Designing a minibinder against a LuxR-type protein from Flavobacteriia

The target was a protein from Flavobacteriia that contains a LuxR-type helix-turn-helix domain. The site was a helical surface near its N-terminus, where nonpolar side chains lie among charged ones.

Target sequence: MQIRDFIEDHHAFIERIEDRLSAFQRTSDPYYLEEMKQLIQRKKRATSSFYVESQFSEITEENFLQKLQRAFPSLTSHELRICTLLKLGQSSKSIATNLSIKAASVDVARHRIRKKLEIPAGESLSRFLKSLD

Starting binder, 82 residues: NALELLEMARVVASHGEHLARLSDEPEMRAYRDEFRRIRERAERGAREGMSEEEAVELLDRAIRLAKSHYEAFLEYLERLSS

The predicted pose of the binder on its target:
């Protein structure tokens, strides 16, 4: 999914709502209110929490990667991408699927990342990454 | 009608708030804060009551902010590409 396609789809939704609101203000016809309700309900269903976060991760990856690389220059590009997916709460299995590698390879990479980030024993790597804004 | 319009305003503002969090730029943080204020006003209106006319204006405000944010966000993405 391309970031620009997501943003364009969202903009189209805003324009459709705007058109119906304008018609509702001009006519007071409940038909337009009902149409807006249906658009909103479809948008809520299509933009489930997981879907919305997946789209946001594609858009925010560059900013997060830049900050993380600046703070921890020893992280490889591969490790940085894994960090992005961990920040989003993906499991090692999901990460392995997304990157087309074995789950064991994700586990090895997580270990290397923990060492490079100097995360104390017992602390969650995912929670640490989510705390970075 | 007011409650329905307030829910619509809440949804538009909530999505705008989430989109604005994609950048640390001061302009994007300003959009995030304005979307948050609209969302909170819609939530308060739903609890305490709000006239239909006021709810229409709040939804209209959310829409105008979302359009402005879209233009600003496109410019931000262009800067990242260059």
């Amino acid at each position: 999914m391309q970031i620009r396609d997501f943003i364009e789809d969202h903009h189209a939704f805003i324009e459709r709502i705007e058109d119906r609101l304008s018609a509702f203000q001009r006519t007071s016809d409940p038909y337009y209110l009902e149409e807006m309700k249906q658009l909103i309900q479809r948008k809520k269903r299509a933009t489930s929490s997981f879907y919305v976060e997946s789209q946001f991760s594609e858009i925010t990856e560059e900013n997060f990667l830049q900050k993380l690389q600046r703070a921890f220059p020893s992280l490889t590009s591969h490790e940085l991408r894994i960090c992005t997916l961990l920040k989003l709460g993906q499991s090692s299995k999901s990460i392995a699927t997304n990157l087309s590698i074995k789950a064991a390879s994700v586990d090895v990479a997580r270990h290397r990342i923990r060492k490079k980030l100097e995360i104390p024993a017992g602390e969650s790597l995912s929670r640490f990454l989510k705390s970075l804004d | 009608n007011a409650l329905e319009l307030l829910e619509m305003a809440r949804v538009v503002a909530s999505h705008g708030e989430h989109l604005a969090r994609l950048s640390d730029e001061p302009e994007m943080r300003a959009y995030r804060d304005e979307f948050r204020r609209i969302r909170e006003r819609a939530e308060r209106g739903a609890r305490e009551g709000m006239s239909e006319e006021e709810a229409v204006e709040l939804l209209d405000r959310a829409i105008r902010l979302a359009k402005s944010h879209y233009e600003a966000f496109l410019e931000y993405l262009e800067r990242l590409s260059s």

The binder met this surface mainly with its first and third helices. A script chose substitutions and made each variant from the running best, initially the starting design. Every structure and outcome here reflects a prediction, with nothing measured at the bench.

The first variant was L59F, in the binder's third helix, where the leucine rested against target L21. Carrying L59F, the binder was predicted to attach far less firmly. It could not be placed reliably on the target, so there were no new contacts to read. A rigid ring may have been too bulky for the space the leucine filled.

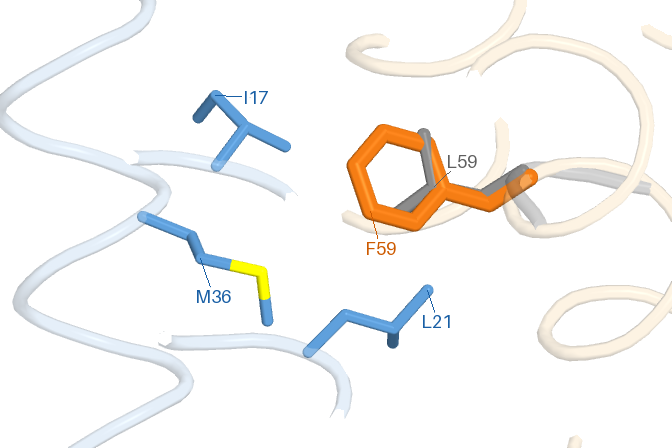
L59F near target I17, L21 and M36, with the old side chain in gray, the new one in orange and target residues in blue. In every panel, a dashed line is a polar contact in that particular model; the discussion ignores those that don't recur across predictions.

Next came L19K+L77F+E78S. Binder L19, in the first helix, lay against target I7, while in the third helix L77 grazed target I3 and E78 formed a salt bridge with target R4. Set against the running best, the variant's predicted binding was far inferior, and its placement was uncertain. Putting a charge beside a nonpolar residue could have hurt, as could losing the bridge, but the effects could not be separated.

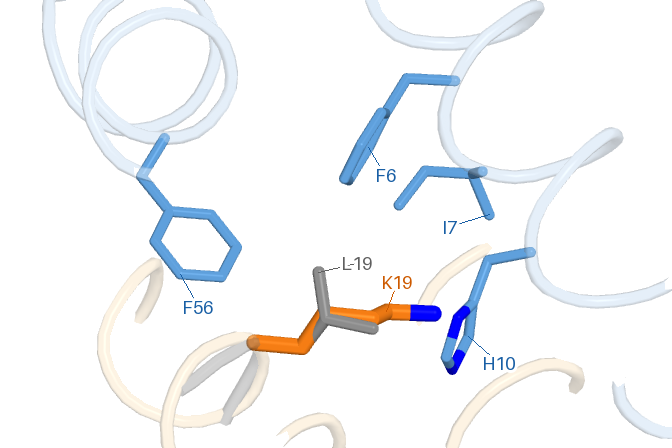
L19K beside target F6, I7, H10 and F56.

N1D+L19F+D24N changed that same leucine and two binder loop residues: N1, which touched target L33, and D24, which only brushed target D133. Predicted affinity fell steeply relative to the running best, and no dependable complex emerged. Phenylalanine kept position 19 nonpolar, so crowding was one possibility, though either loop substitution might have been responsible.

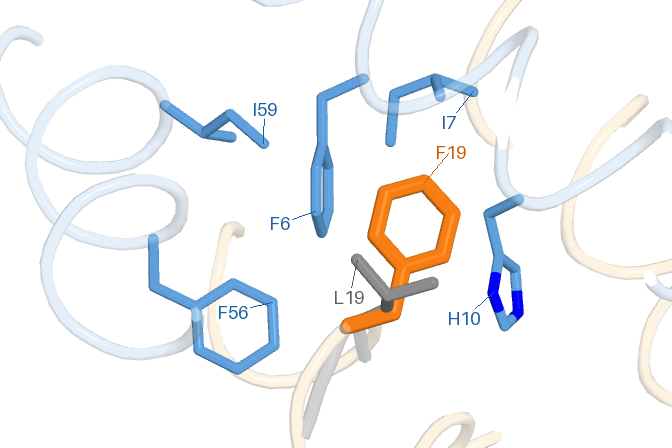
L19F among target F6, I7, H10, F56 and I59.

M8W replaced a first-helix methionine that nestled against target M36, K37 and I40. The binder with M8W was predicted to underperform the running best by a wide margin, with no settled position on the target. Methionine can bend to fit its surroundings, and tryptophan's broad double ring may have been more than this spot could hold.

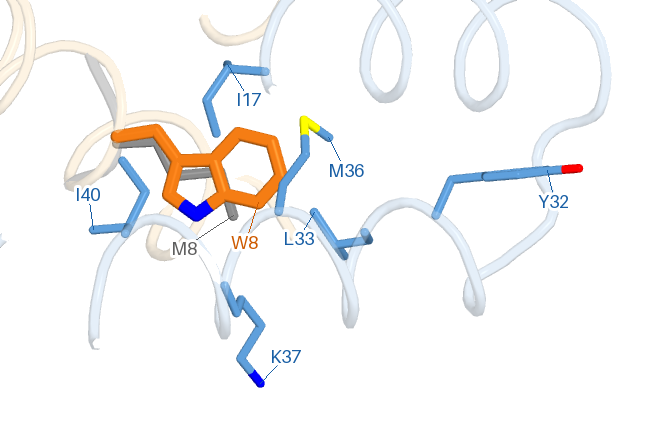
M8W near target L33, M36, K37 and I40.

E7R+K67M+Y70K involved both contact helices. Binder E7 formed a salt bridge with target K44, K67 formed another with target E18, and Y70 leaned on target I7 and H11. When these substitutions were introduced, modelled binding was greatly weakened and the arrangement became unreliable. Together they removed both charge pairings and an aromatic contact, any of which might have mattered.

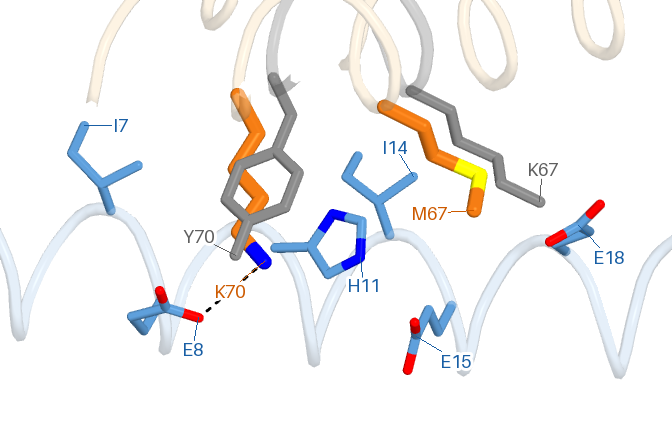
Y70K and K67M near target I7, H11, I14 and E18.

H15R altered a first-helix histidine that sat against target H10. Carrying it, the binder was expected to attach less firmly. The arginine kept that contact and added a hydrogen bond to H10, but it also reached target K43. Repulsion between the positive charges probably outweighed the new bond.

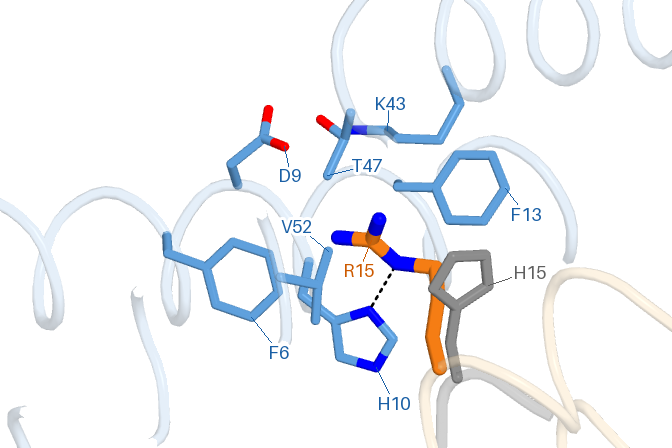
H15R near target F6, H10, K43 and T47.

F73K exchanged a third-helix phenylalanine that touched target I7. Set against the running best, its predicted binding was essentially indistinguishable. The binder moved somewhat, and the lysine still lay against I7. Its hydrocarbon stem could apparently stand in for the ring.

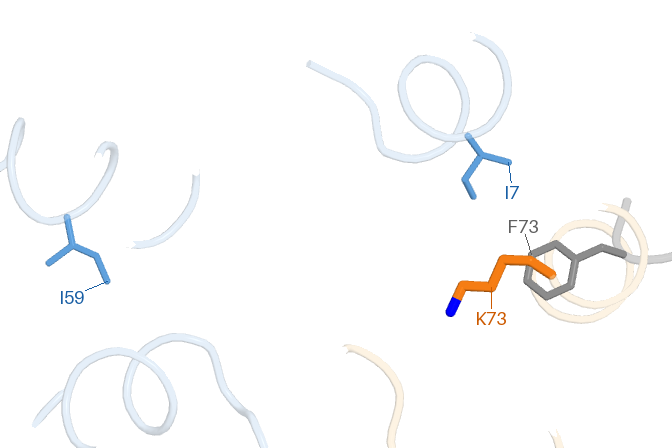
F73K beside target I7 and I59.

L19V shortened the binder leucine next to target I7. For this variant, predicted affinity fell relative to the running best. The valine touched target F6, I7 and H10, and binder I63 gained a contact with target L21, so the contacts did not explain the decline. Valine is less suited to helices than leucine, which may have contributed.

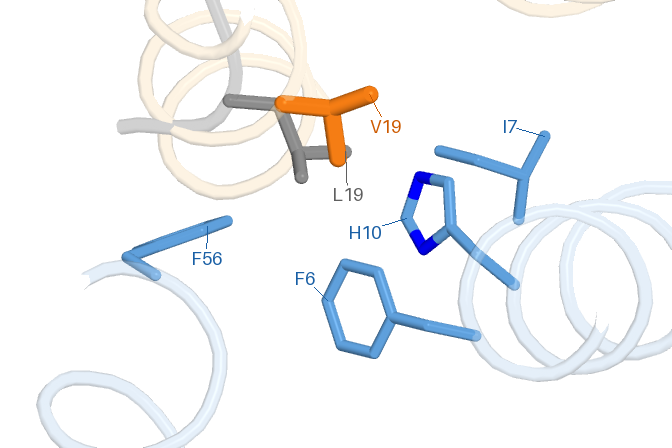
L19V with target F6, I7, H10 and F56.

In V11E+V12I+F73Y, the original first-helix valines touched target I40 and K44 (from position 11) and I14 (from position 12), while F73 touched target I7. This binder was predicted to roughly match the running best. It sat a little differently, but each new residue kept its predecessor's partners, and binder H18 and L19 picked up target Y51 and F6, respectively. Binder E11 formed a salt bridge with target K44 while binder E7 lost its own, suggesting a trade with little net gain.

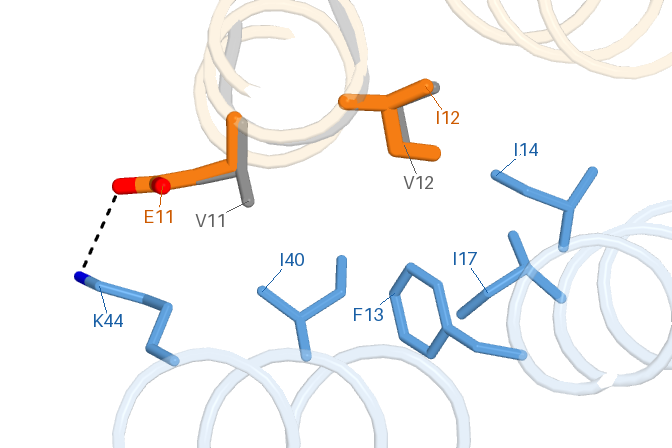
V11E and V12I near target F13, I14, I40 and K44.

L5Y+D60A+L80K followed. Binder L5, in the first helix, met target L33; in the third, D60 skimmed target L21 and L80 had no consistent partner. With these substitutions, computed binding was severely weakened, and the binder's location was unresolved. The larger tyrosine was a plausible cause, since L5 had the firmest contact, but it was never tested alone.

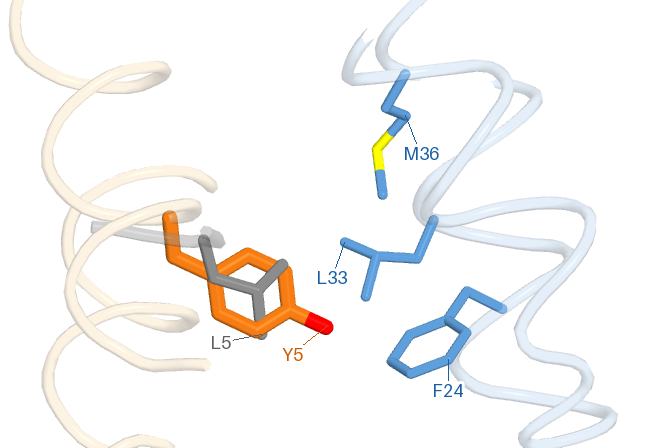
L5Y near target F24, L33 and M36.

L22R replaced a first-helix leucine that lay against target F56, I59 and T60. Carrying L22R, the binder was predicted to attach less firmly. It changed position, with the arginine now against target I3 and binder L19 reaching target F6. The charged side chain probably suited the leucine's largely nonpolar patch poorly.

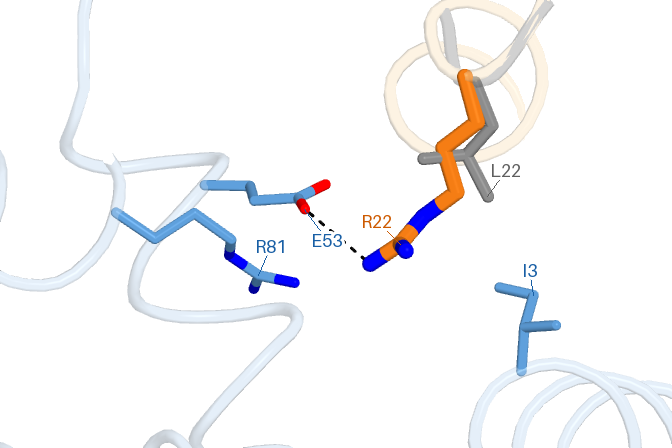
L22R with target I3, E53 and R81.

Y76H+E78H+L80I changed the end of the binder's third helix. Y76 and L80 had no lasting contact with the target, and E78 paired with target R4. Against the running best, predicted binding was about the same. None of the new residues engaged the target consistently, which suggested that the R4 salt bridge was dispensable.

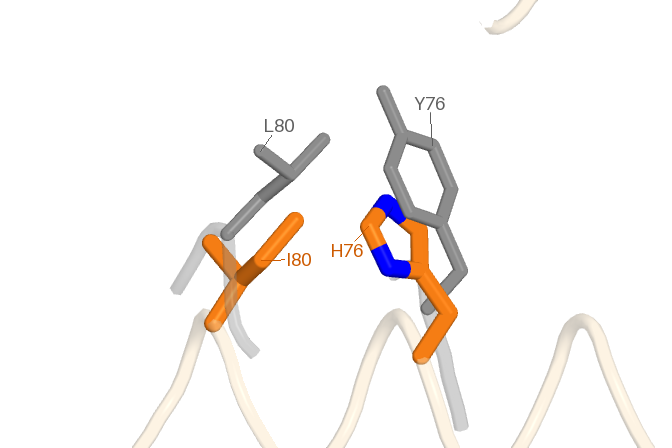
L80I and Y76H, with no target residue close enough to be drawn.

L22V+V56I+L59V altered the binder leucine beside target F56, I59 and T60, along with third-helix V56 and L59, which touched target Q25 and L21, respectively. Predicted affinity fell sharply, and no trustworthy complex was obtained. Shortening both leucines may have left gaps, although no single substitution could be blamed.

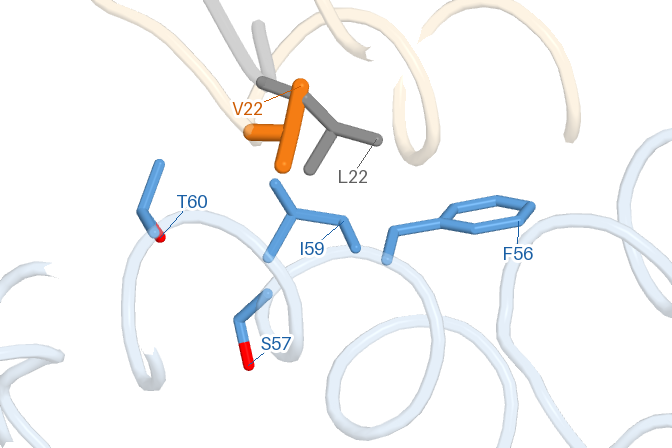
L22V near target F56, S57, I59 and T60.

H69F replaced a third-helix histidine that made no regular contact with the target. The binder with H69F was predicted to outbind the running best and took its place. The phenylalanine had no regular target partner either, but new contacts appeared between binder L19 and target F6, binder I63 and target L21, and binder K67 and target I14. The effect was presumably indirect, perhaps through the way the binder's own helices fitted together.

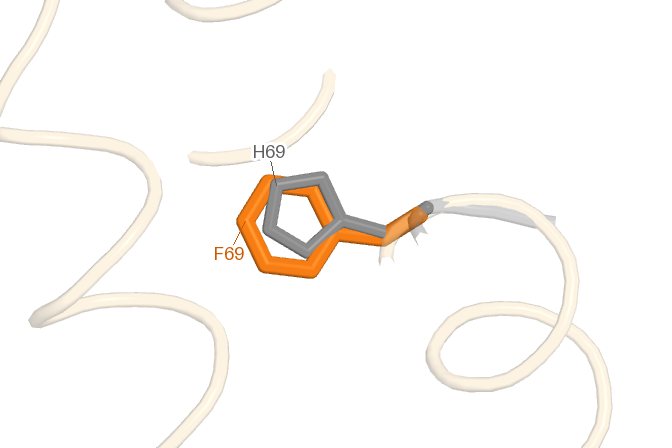
H69F, with no target residue close enough to be drawn.

H15I was made on the new running best, in which binder H15 rested against target K43. When it was introduced, predicted binding was greatly weakened, and the binder could not be positioned with any certainty. Losing a polar side chain might have mattered in this background, but there were no contacts to support an explanation.

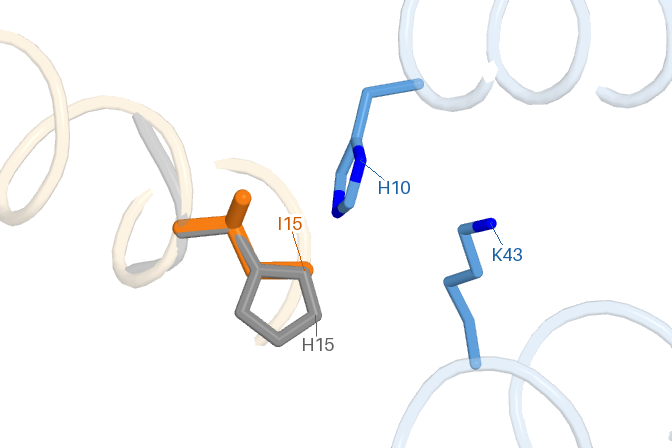
H15I beside target H10 and K43.

M8F+H15I+V56I was also built on the H69F design. Binder M8 touched target M36, K37 and I40, H15 touched target K43, and V56 touched target Q25. Carrying all three substitutions, the binder was predicted to attach more firmly, and it became the running best. Binder F8 kept the methionine's partners and added target L33, I15 lay against target F6, H10, K43 and T47, and I56 stayed on target Q25. Binder L19 lost target I7, L22 lost target E53, and E4 no longer lay snugly against target K37, though their salt bridge survived.

Phenylalanine may have filled a space too tight for tryptophan. Yet H15I had fared badly alone and V56I had appeared in a losing combination, so the gain could be credited only to the set. The value of I15 evidently depended on the substitutions around it.

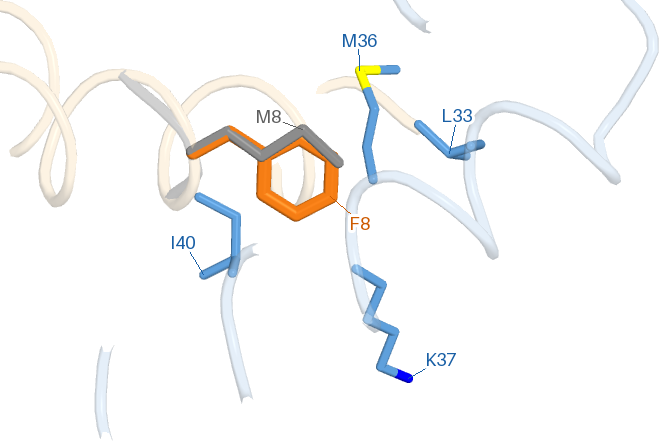
M8F among target L33, M36, K37 and I40.

E4K+I15V+E25L was made from that design. Binder E4 formed the salt bridge with target K37, I15 touched target F6, H10, K43 and T47, and the loop residue E25 had no stable partner. Set against the running best, its predicted binding was far inferior. The binder shifted, its K4 lost touch with the target, and its V15 only grazed target H10. Binder L25 met target N63, L19 gained target H10 and F56, and L22 regained target E53. These additions apparently could not offset the reversed charge and shortened side chain, whose separate costs remained unknown.

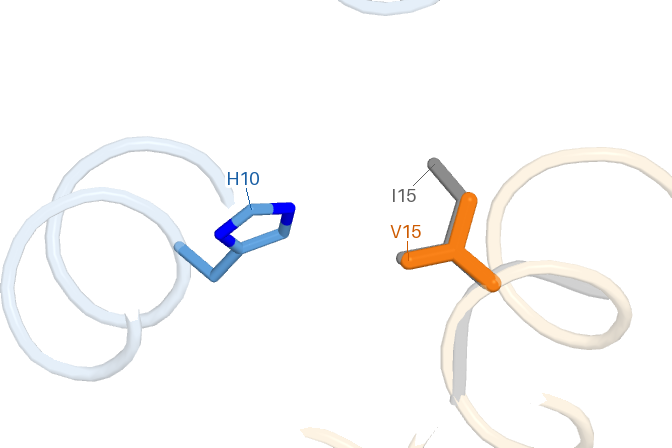
I15V beside target H10.

The overall best was therefore the starting design with M8F+H15I+V56I+H69F. It had a confidently modelled interface and was predicted to bind far better than the start.

Final binder: NALELLEFARVVASIGEHLARLSDEPEMRAYRDEFRRIRERAERGAREGMSEEEAIELLDRAIRLAKSFYEAFLEYLERLSS

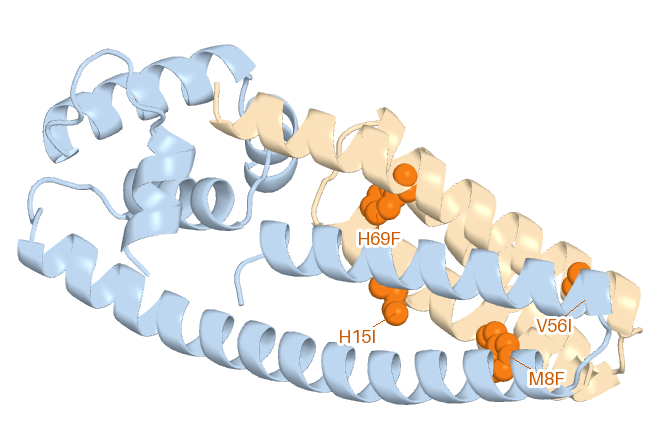
The final complex, with the target in pale blue, the binder in pale orange and the side chains that differ from the start as orange spheres.

For this target, the predictions favored closely fitted nonpolar side chains along two binder helices. On the first, that meant phenylalanine at 8 against target L33, M36, K37 and I40, and isoleucine at 15 against target F6, H10, K43 and T47, adopted together with isoleucine at 56. Leucines stayed at binder positions 5, 19 and 22, though the last was no longer a clear contact. On the third helix, binder L59, I63, A66 and Y70 covered target L21, I17, I14 and I7, and phenylalanine at 69 seemed to help indirectly. The favored design also kept acidic residues at binder 4 and 7, facing target K37 and K44, and lysine at 67, facing target E18, although those pairings were never tested singly.

The predictions tolerated lysine at binder position 73 and changes near the C-terminus. They disfavored tryptophan at 8, phenylalanine at 59, valine at 19, arginine at 15 or 22, and isoleucine at 15 without its companion substitutions.